# Nanobody variants against a Microbacterium oxidoreductase

## The starting design

The starting design was a 125-residue nanobody (VHH) directed at an NAD(P)/FAD-dependent oxidoreductase from Microbacterium. All structures and binding effects described here came from computation, and none was measured.

Target sequence: MSVTSVLVAGAGPRGFAASTAFARRGLEVALVERGRERPGDGELEPGGDVRLELTLVGAVDVDSHVEAELSNGRVENYDAIVIADGRAAEQVAAGASSHRVFVLGDADDIEALADRVIRGGAQSPR

Starting nanobody: QVQLQESGGGLVQPGGSLRLSCAASGLVDSIFATGWFRQAPGKEREFVAMILQRIGMTDYADSVKGRFTISRDNGKNTVYLQMDSLKPEDTAVYYCAAALEYTDDFSDPDNYDSWGQGTQVTVSS

In silico complex, binder last:
């Protein structure tokens, strides 16, 4: 099983940089941002998707993927979720497996995180 | 508009169990989250548990984690609180509440838009 799709919640500079790092690795990336302004160059093609005025409300790991509920009430499926809006995993994805839900902290190395996300989804957690 | 009605409260001995129900009516498809809160005499209303209506993600206050379980039916019109290993400290009026809009903090009662009338739970020997 490989990670092919990722949701990044929060498009501050680090969230946008993480999205770019995933896109360079060939993943389909969805980037959601509460604000109305596009935060960067928007160079997430191909497979990139930047969506404004949208927030991750919660997520549940259902073994094969993560179900993500967005602030517009839609539920979407991803292989992994990266929380980049300052919230802890417990606030957004209580009970979710740590191998599919990641937090991008201020001190994290973005390239190393992207590698971990891709490796984490490839593991067979049972 | 959403109306909520609790049921299932009562008197139980320490170590016992009760199951509370929260039946929703009205614009039930507008519910983002359902929460349970409780209020003991002379205390502030406190968070017990919540569930996201659409995906079933749950969260619990530390004081009840491992003893209480929140769940929903397939129709999403009724939310349950299974309370096991009850203690005298769990004695309170229990309220269910519905959040109709997104919030960053579902443990805050101010973020819930509709409230039930409450059901009394008494844990006494």
């Amino acid at each position: 099983m490989s990670v092919t799709s990722v949701l990044v919640a929060g498009a501050g500079p680090r969230g946008f940089a993480a999205s770019t790092a995933f896109a360079r690795r060939g993943l389909e990336v969805a980037l959601v941002e509460r604000g109305r302004e596009r935060p960067g160059d928007g160079e997430l093609e191909p497979g990139g998707d930047v969506r404004l005025e949208l927030t991750l409300v919660g997520a549940v790991d259902v073994d094969s993927h993560v179900e993500a509920e967005l602030s517009n009430g839609r539920v979407e499926n991803y292989d992994a979720i990266v929380i980049a809006d300052g919230r802890a995993a417990e606030q957004v994805a209580a009970g979710a497996s740590s191998h599919r839900v990641f937090v991008l902290g201020d001190a994290d190395d973005i390239e190393a995180l992207a590698d971990r996300v891709i490796r984490g989804g490839a593991q067979s957690p049972r | 508009q959403v109306q909520l009605q609790e049921s299932g409260g009562g008197l139980v001995q320490p170590g016992g169990s009760l199951r509370l129900s929260c039946a929703a009516s009205g614009l039930v498809d507008s519910i983002f989250a359902t929460g349970w809160f409780r209020q003991a005499p002379g205390k502030e209303r406190e968070f017990v548990a919540m569930i996201l209506q659409r995906i079933g993600m749950t969260d619990y206050a530390d004081s009840v984690k491992g003893r209480f379980t929140i769940s929903r039916d397939n129709g999403k019109n009724t939310v349950y609180l299974q309370m096991d290993s009850l203690k005298p400290e769990d004695t309170a009026v229990y309220y269910c509440a519905a959040a109709l809009e997104y919030t960053d903090d579902f443990s805050d009662p101010d973020n819930y838009d509709s409230w039930g009338q409450g059901t009394q739970v008494t844990v006494s020997s």

Residues are numbered sequentially along each chain, not by an antibody scheme.

The nanobody's CDR2 lay across the target's strands. Binder L52 rested on target V57, binder I55 on target G58, A59, V60, E69 and V75, and binder R54 formed a salt bridge with target E69. Binder M57 spanned target G58 and V60 and the helical region at V92 and A93.

From CDR1, F32 covered target V57, E69, S71 and G73. In CDR3, Y102 and F106 also met target V57, while Y102 and D104 made a hydrogen bond and a salt bridge, respectively, with target R34.

Each design was built on, and compared with, the best one so far, called the template. All changes refer to binder residues.

## CDR2 and the flanking loops

In complex with the target, the F32H/M57W variant was predicted to have reduced affinity. It could not be placed with confidence, so its new contacts were unknown. Histidine made the ring over target V57 more polar, and tryptophan may have been too bulky for methionine's place between strand and helix.

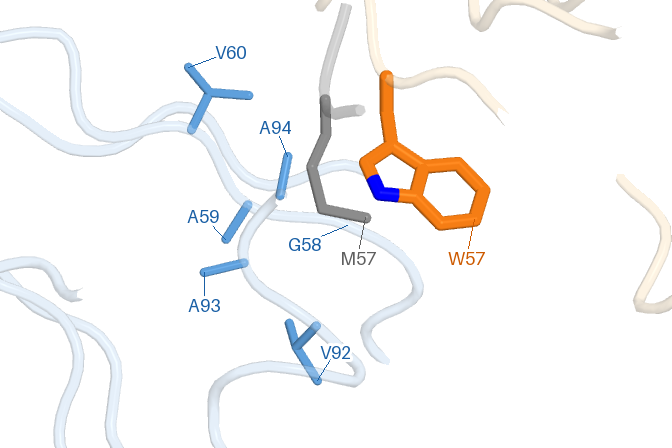
M57W near target G58, V60 and V92, with the old side chain gray, the new one orange and target residues blue. In every panel, a dashed line is a polar contact in that particular model; some don't hold up in repeat predictions, and the text doesn't count them.

With I55W/M57R, modelled binding deteriorated sharply, and no reliable pose emerged. Both original side chains had rested on small or nonpolar target residues, including G58 and V60. A large ring and a positive charge plausibly suited that surface poorly.

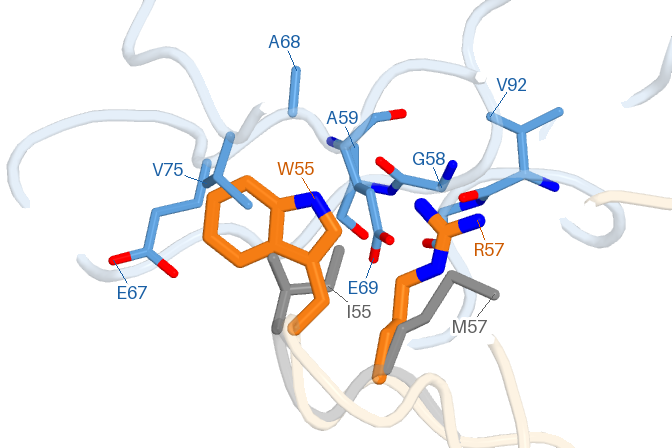
I55W/M57R laid onto the template's pose, near target G58, A59, E69 and V92.

L52P/M57G was probably a much worse binder, and its position on the target was unresolved. Glycine removed the side chain that had reached target V92. Proline, replacing the leucine on target V57, may also have distorted CDR2.

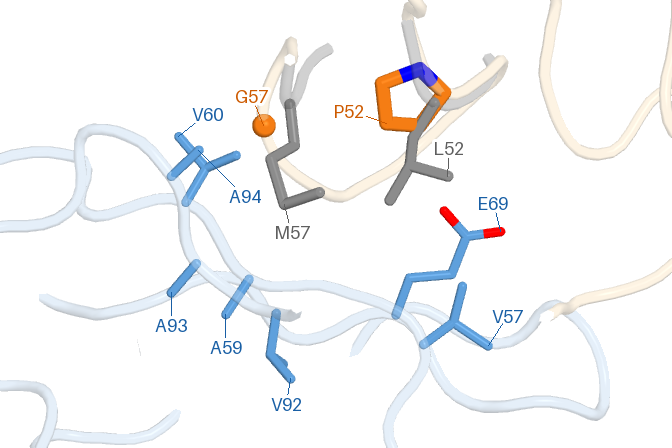
L52P/M57G overlaid on the template's pose, beside target V57, V60 and V92.

Adding L52Y/Y102L was expected to make binding far weaker, and gave no dependable complex. Both positions had contacted target V57, but exchanging their residue types evidently did not preserve the fit. Leucine also lacked the hydroxyl with which Y102 could hydrogen-bond to target R34.

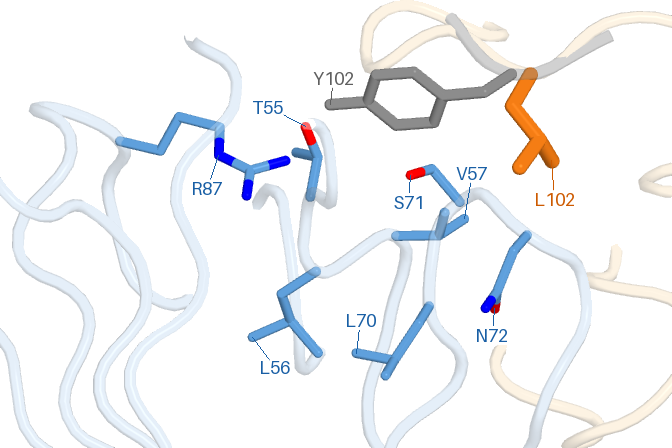
Y102L superimposed on the template's pose, with target T55, V57 and S71.

L52I/G56P was a strongly affinity-reducing change in the model, with no settled pose. Isoleucine kept the hydrophobic character that had suited target V57, and G56 had only grazed target V60. The contacts explained little, although proline may have prevented a backbone turn that glycine allowed.

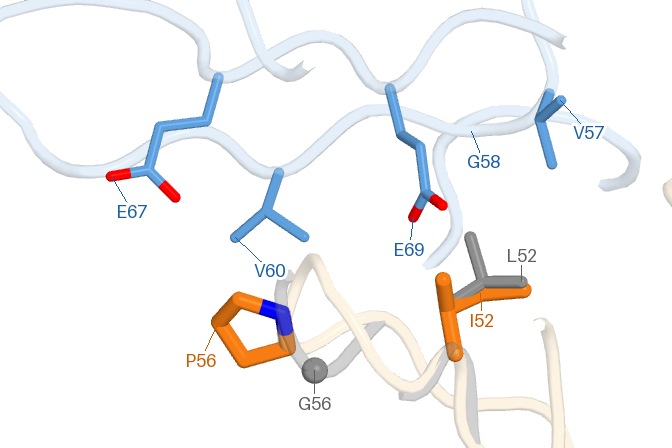
L52I/G56P laid onto the template's pose, near target V57, G58 and V60.

With R54K/T58A, predicted binding improved. Lysine kept arginine's packing on target E69 and V75, lost the salt bridge to E69, and formed a hydrogen bond to the backbone of target G73. Binder position 58 stayed peripheral, brushing target G95 instead of A94. Lysine's amine may have suited that backbone site, but neither change was tested alone. This design became the template.

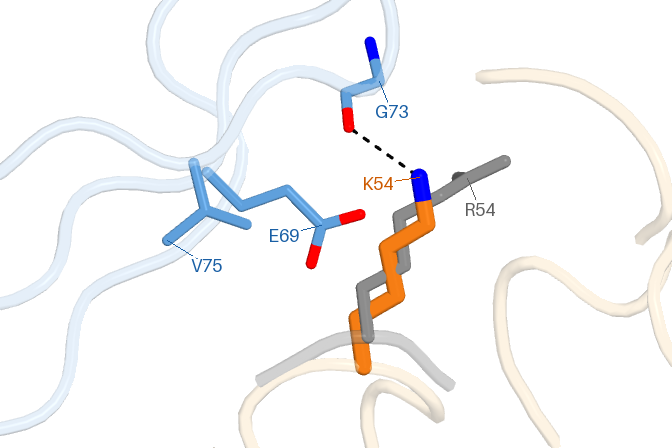
R54K with target E69, G73 and V75.

Q53M/I55V was probably a worse binder and was not retained. Neither glutamine nor methionine at binder position 53 made a lasting contact. The shorter valine still packed on target V60, E69 and V75 but no longer reached G58 and A59. Either that lost packing or an indirect effect of Q53M could have been responsible.

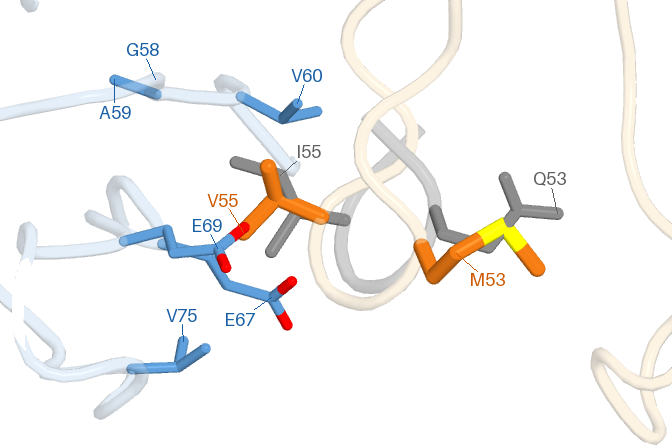
Q53M/I55V, with target G58, A59, V60, E69 and V75.

Introducing I55G/D104E was expected to weaken binding greatly, and left the pose uncertain. Glycine stripped away the side chain lying across target V60, E69 and V75. Glutamate kept the charge that had paired with target R34, but its extra length may have misaligned the salt bridge.

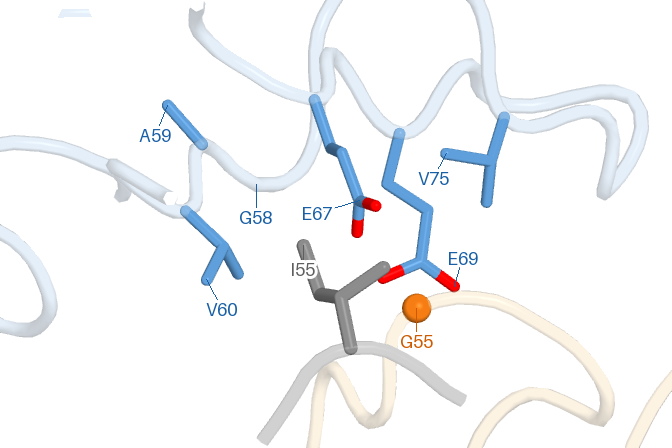
I55G beside target V60, E69 and V75.

## Aromatic positions in CDR3 and CDR1

The L52Y/F106Y variant showed a large fall in computed affinity and could not be positioned reliably. F106 had only skimmed target V57 and Q91 in this template. Tyrosine at binder position 52 had now appeared in two losing designs, suggesting limited room beside target V57, though it was never tested alone.

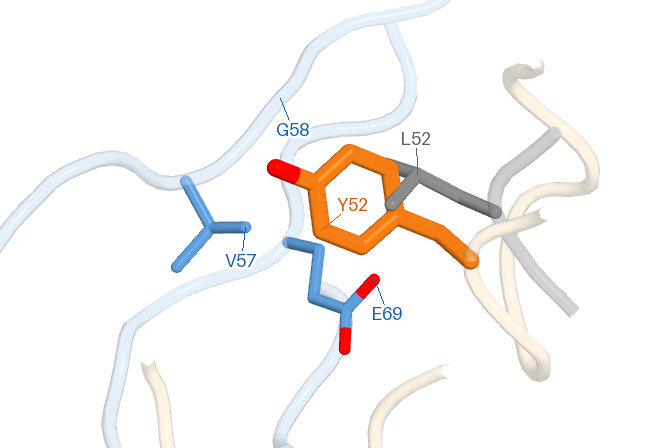
L52Y near target V57, G58 and E69.

With Y102F/D105Y, predicted binding fell steeply and no clear pose remained. Y102 had hydrogen-bonded to target R34 and T55 while packing on V57 and S71, and phenylalanine kept the ring without its hydroxyl. D105Y also replaced a small acid at the margin of target Q91 with a bulky ring.

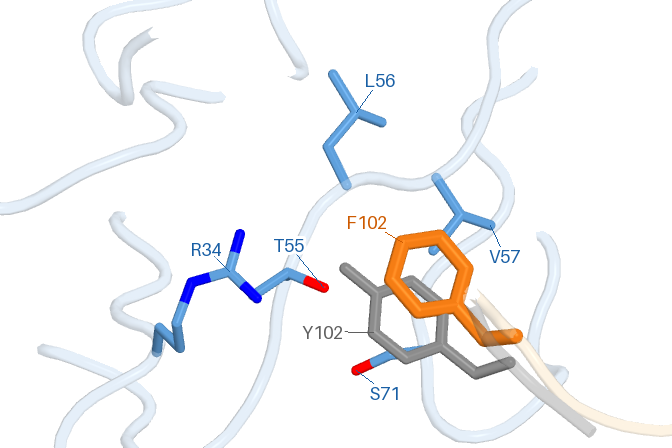
Y102F overlaid on the template's pose, among target R34, T55, V57 and S71.

F32L/D105F was likely a far poorer binder, with no trustworthy model of the complex. Leucine replaced the ring on target V57 and E69, and phenylalanine removed the charge near target Q91. Because D105 had made so little contact, any cost there may have involved the shape of CDR3.

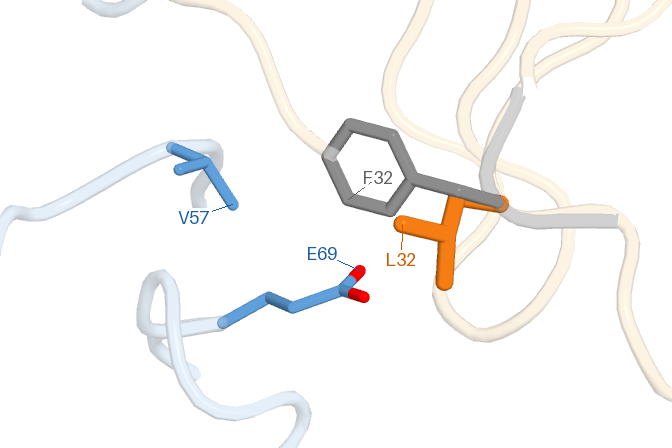
F32L superimposed on the template's pose, next to target V57 and E69.

## The helical edge

Adding M57I/A58T was expected to loosen binding markedly, and yielded no confident placement. A58T restored the starting threonine at a position that barely met target G95. Methionine had linked target G58 with V92 and G95, a span that the shorter, branched isoleucine may have been unable to cover.

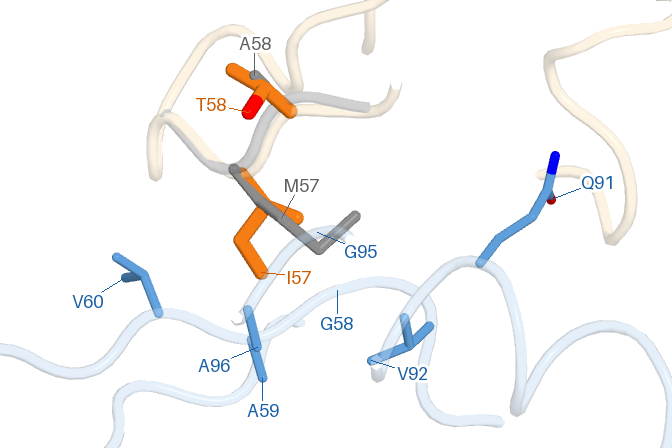
M57I/A58T laid onto the template's pose, near target G58, V92 and G95.

M57I/D59H likewise lowered modelled affinity severely and left the binding mode undefined. Binder D59 had only brushed target A94. Isoleucine was common to this design and the previous one, consistent with a need for methionine's reach, although the loss of aspartate could also have mattered.

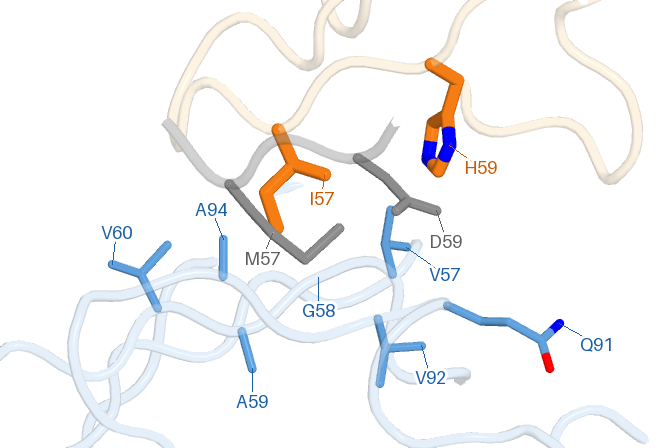
M57I/D59H with target G58, V92 and A94.

With D105Y/S107G, computed binding deteriorated heavily, and the pose was indeterminate. D105 had been marginal to target Q91 and S107 had made no persistent contact, so direct interactions did not explain the result. An aromatic residue or added flexibility may have unsettled CDR3.

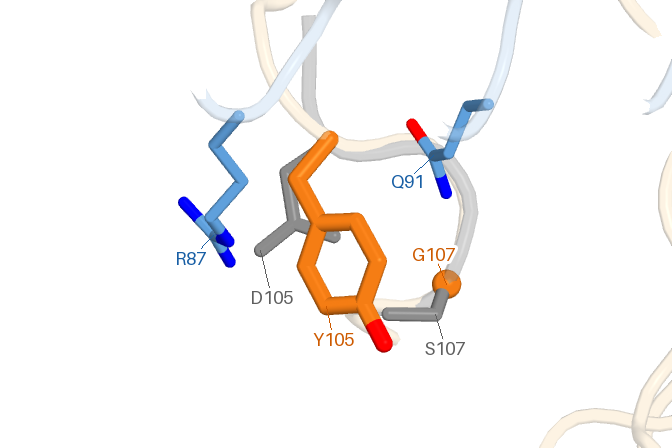
D105Y/S107G overlaid on the template's pose, near target R87 and Q91.

## The strand face and its surroundings

F32V/I55V was probably a much better binder. Valine at binder position 32 gave up the ring's packing on target V57 and E69 and made no steady contact. Binder V55 lost target G58 and A59, kept V60, E69 and V75, and gained a backbone hydrogen bond to E69. Elsewhere, binder Y102 now packed on and hydrogen-bonded to target E69, and binder M57 reached target A96.

Removing the phenylalanine may have made room for Y102. However, F32L had lost when paired with D105F, and I55V when paired with Q53M, so the gain could be assigned only to the combination. It became the template.

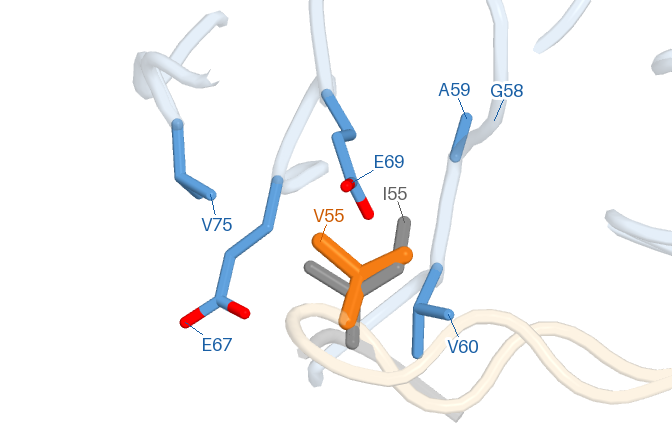
I55V with target G58, A59, V60, E69 and V75.

Adding V32K/F106Y was predicted to make binding much weaker, and no credible pose was found. F106 now packed on target Q91, where an added hydroxyl may have fitted poorly. V32 had no steady contact to lose, but a long, charged lysine could have disturbed the neighbouring loops.

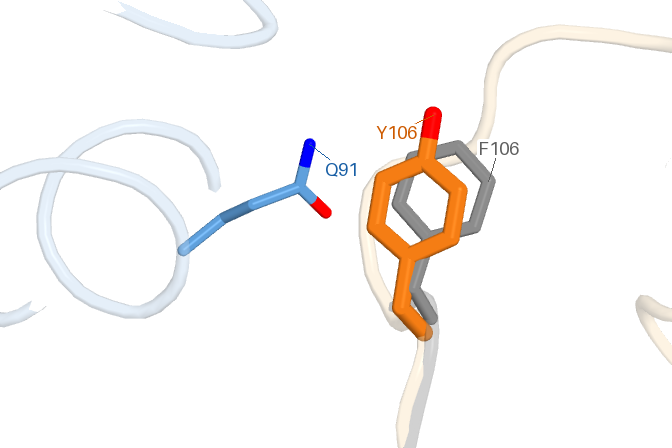
F106Y superimposed on the template's pose, beside target Q91.

The M57L/F106H variant had far lower predicted affinity and an unresolved orientation. Methionine had stretched from target G58 and A59 to V92, G95 and A96, and leucine offered similar hydrophobicity with less reach. Histidine put a smaller, more polar ring in place of the one on target Q91. Either could have cost packing.

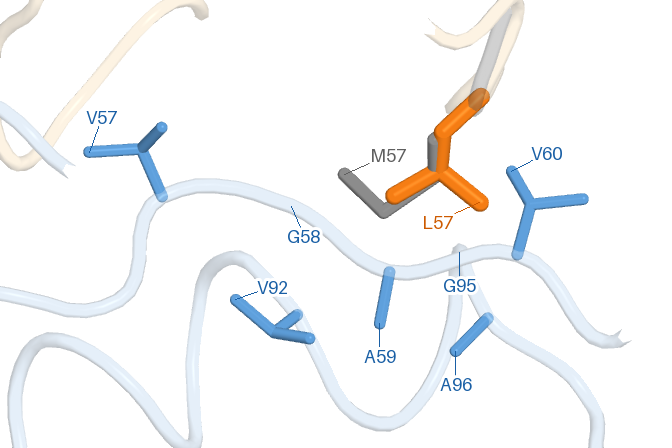
M57L laid onto the template's pose, among target G58, A59, V92, G95 and A96.

With L52V/Y102H, modelled binding again declined greatly, without a dependable pose. L52 had only lightly touched target V57, G58 and E69. Y102 had packed on target V57, E69, S71 and G73 and hydrogen-bonded to E69, and histidine was perhaps too short to do both.

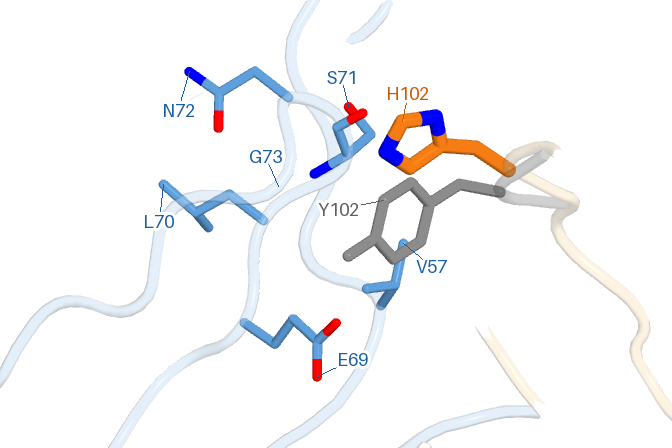
Y102H overlaid on the template's pose, with target V57, E69, S71 and G73.

## The final complex

The best design carried F32V/R54K/I55V/T58A. It was predicted to bind far better than the starting nanobody, and its modelled interface was moderately confident.

Final nanobody: QVQLQESGGGLVQPGGSLRLSCAASGLVDSIVATGWFRQAPGKEREFVAMILQKVGMADYADSVKGRFTISRDNGKNTVYLQMDSLKPEDTAVYYCAAALEYTDDFSDPDNYDSWGQGTQVTVSS

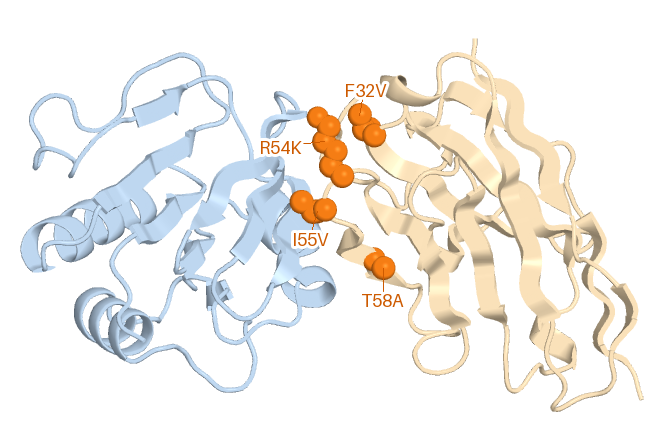
The whole final complex, with the target pale blue, the binder pale orange and side chains that differ from the start as orange spheres.

## What the target wants from a binder

On the strand face, the predictions favored binder K54 reaching the backbone of target G73, a compact hydrophobic V55 over target V60, E69 and V75, and Y102 combining ring packing with a hydrogen bond to target E69. These went with a small valine at binder position 32 and alanine at 58.

Toward the helical region, they favored long, flexible, uncharged M57, spanning target G58 and A59 to V92, G95 and A96. In CDR3, acidic D104 formed salt bridges with target R34 and R87, while T103 and D105 made backbone hydrogen bonds to target Q91 and F106 packed against it.

The predictions disfavored designs that replaced binder L52, M57, Y102 or F106, put proline in CDR2, placed glycine or tryptophan at 55, or introduced an aromatic residue at 105. Every change was made in a pair, so these cautions apply more firmly to the combinations tested than to any single residue.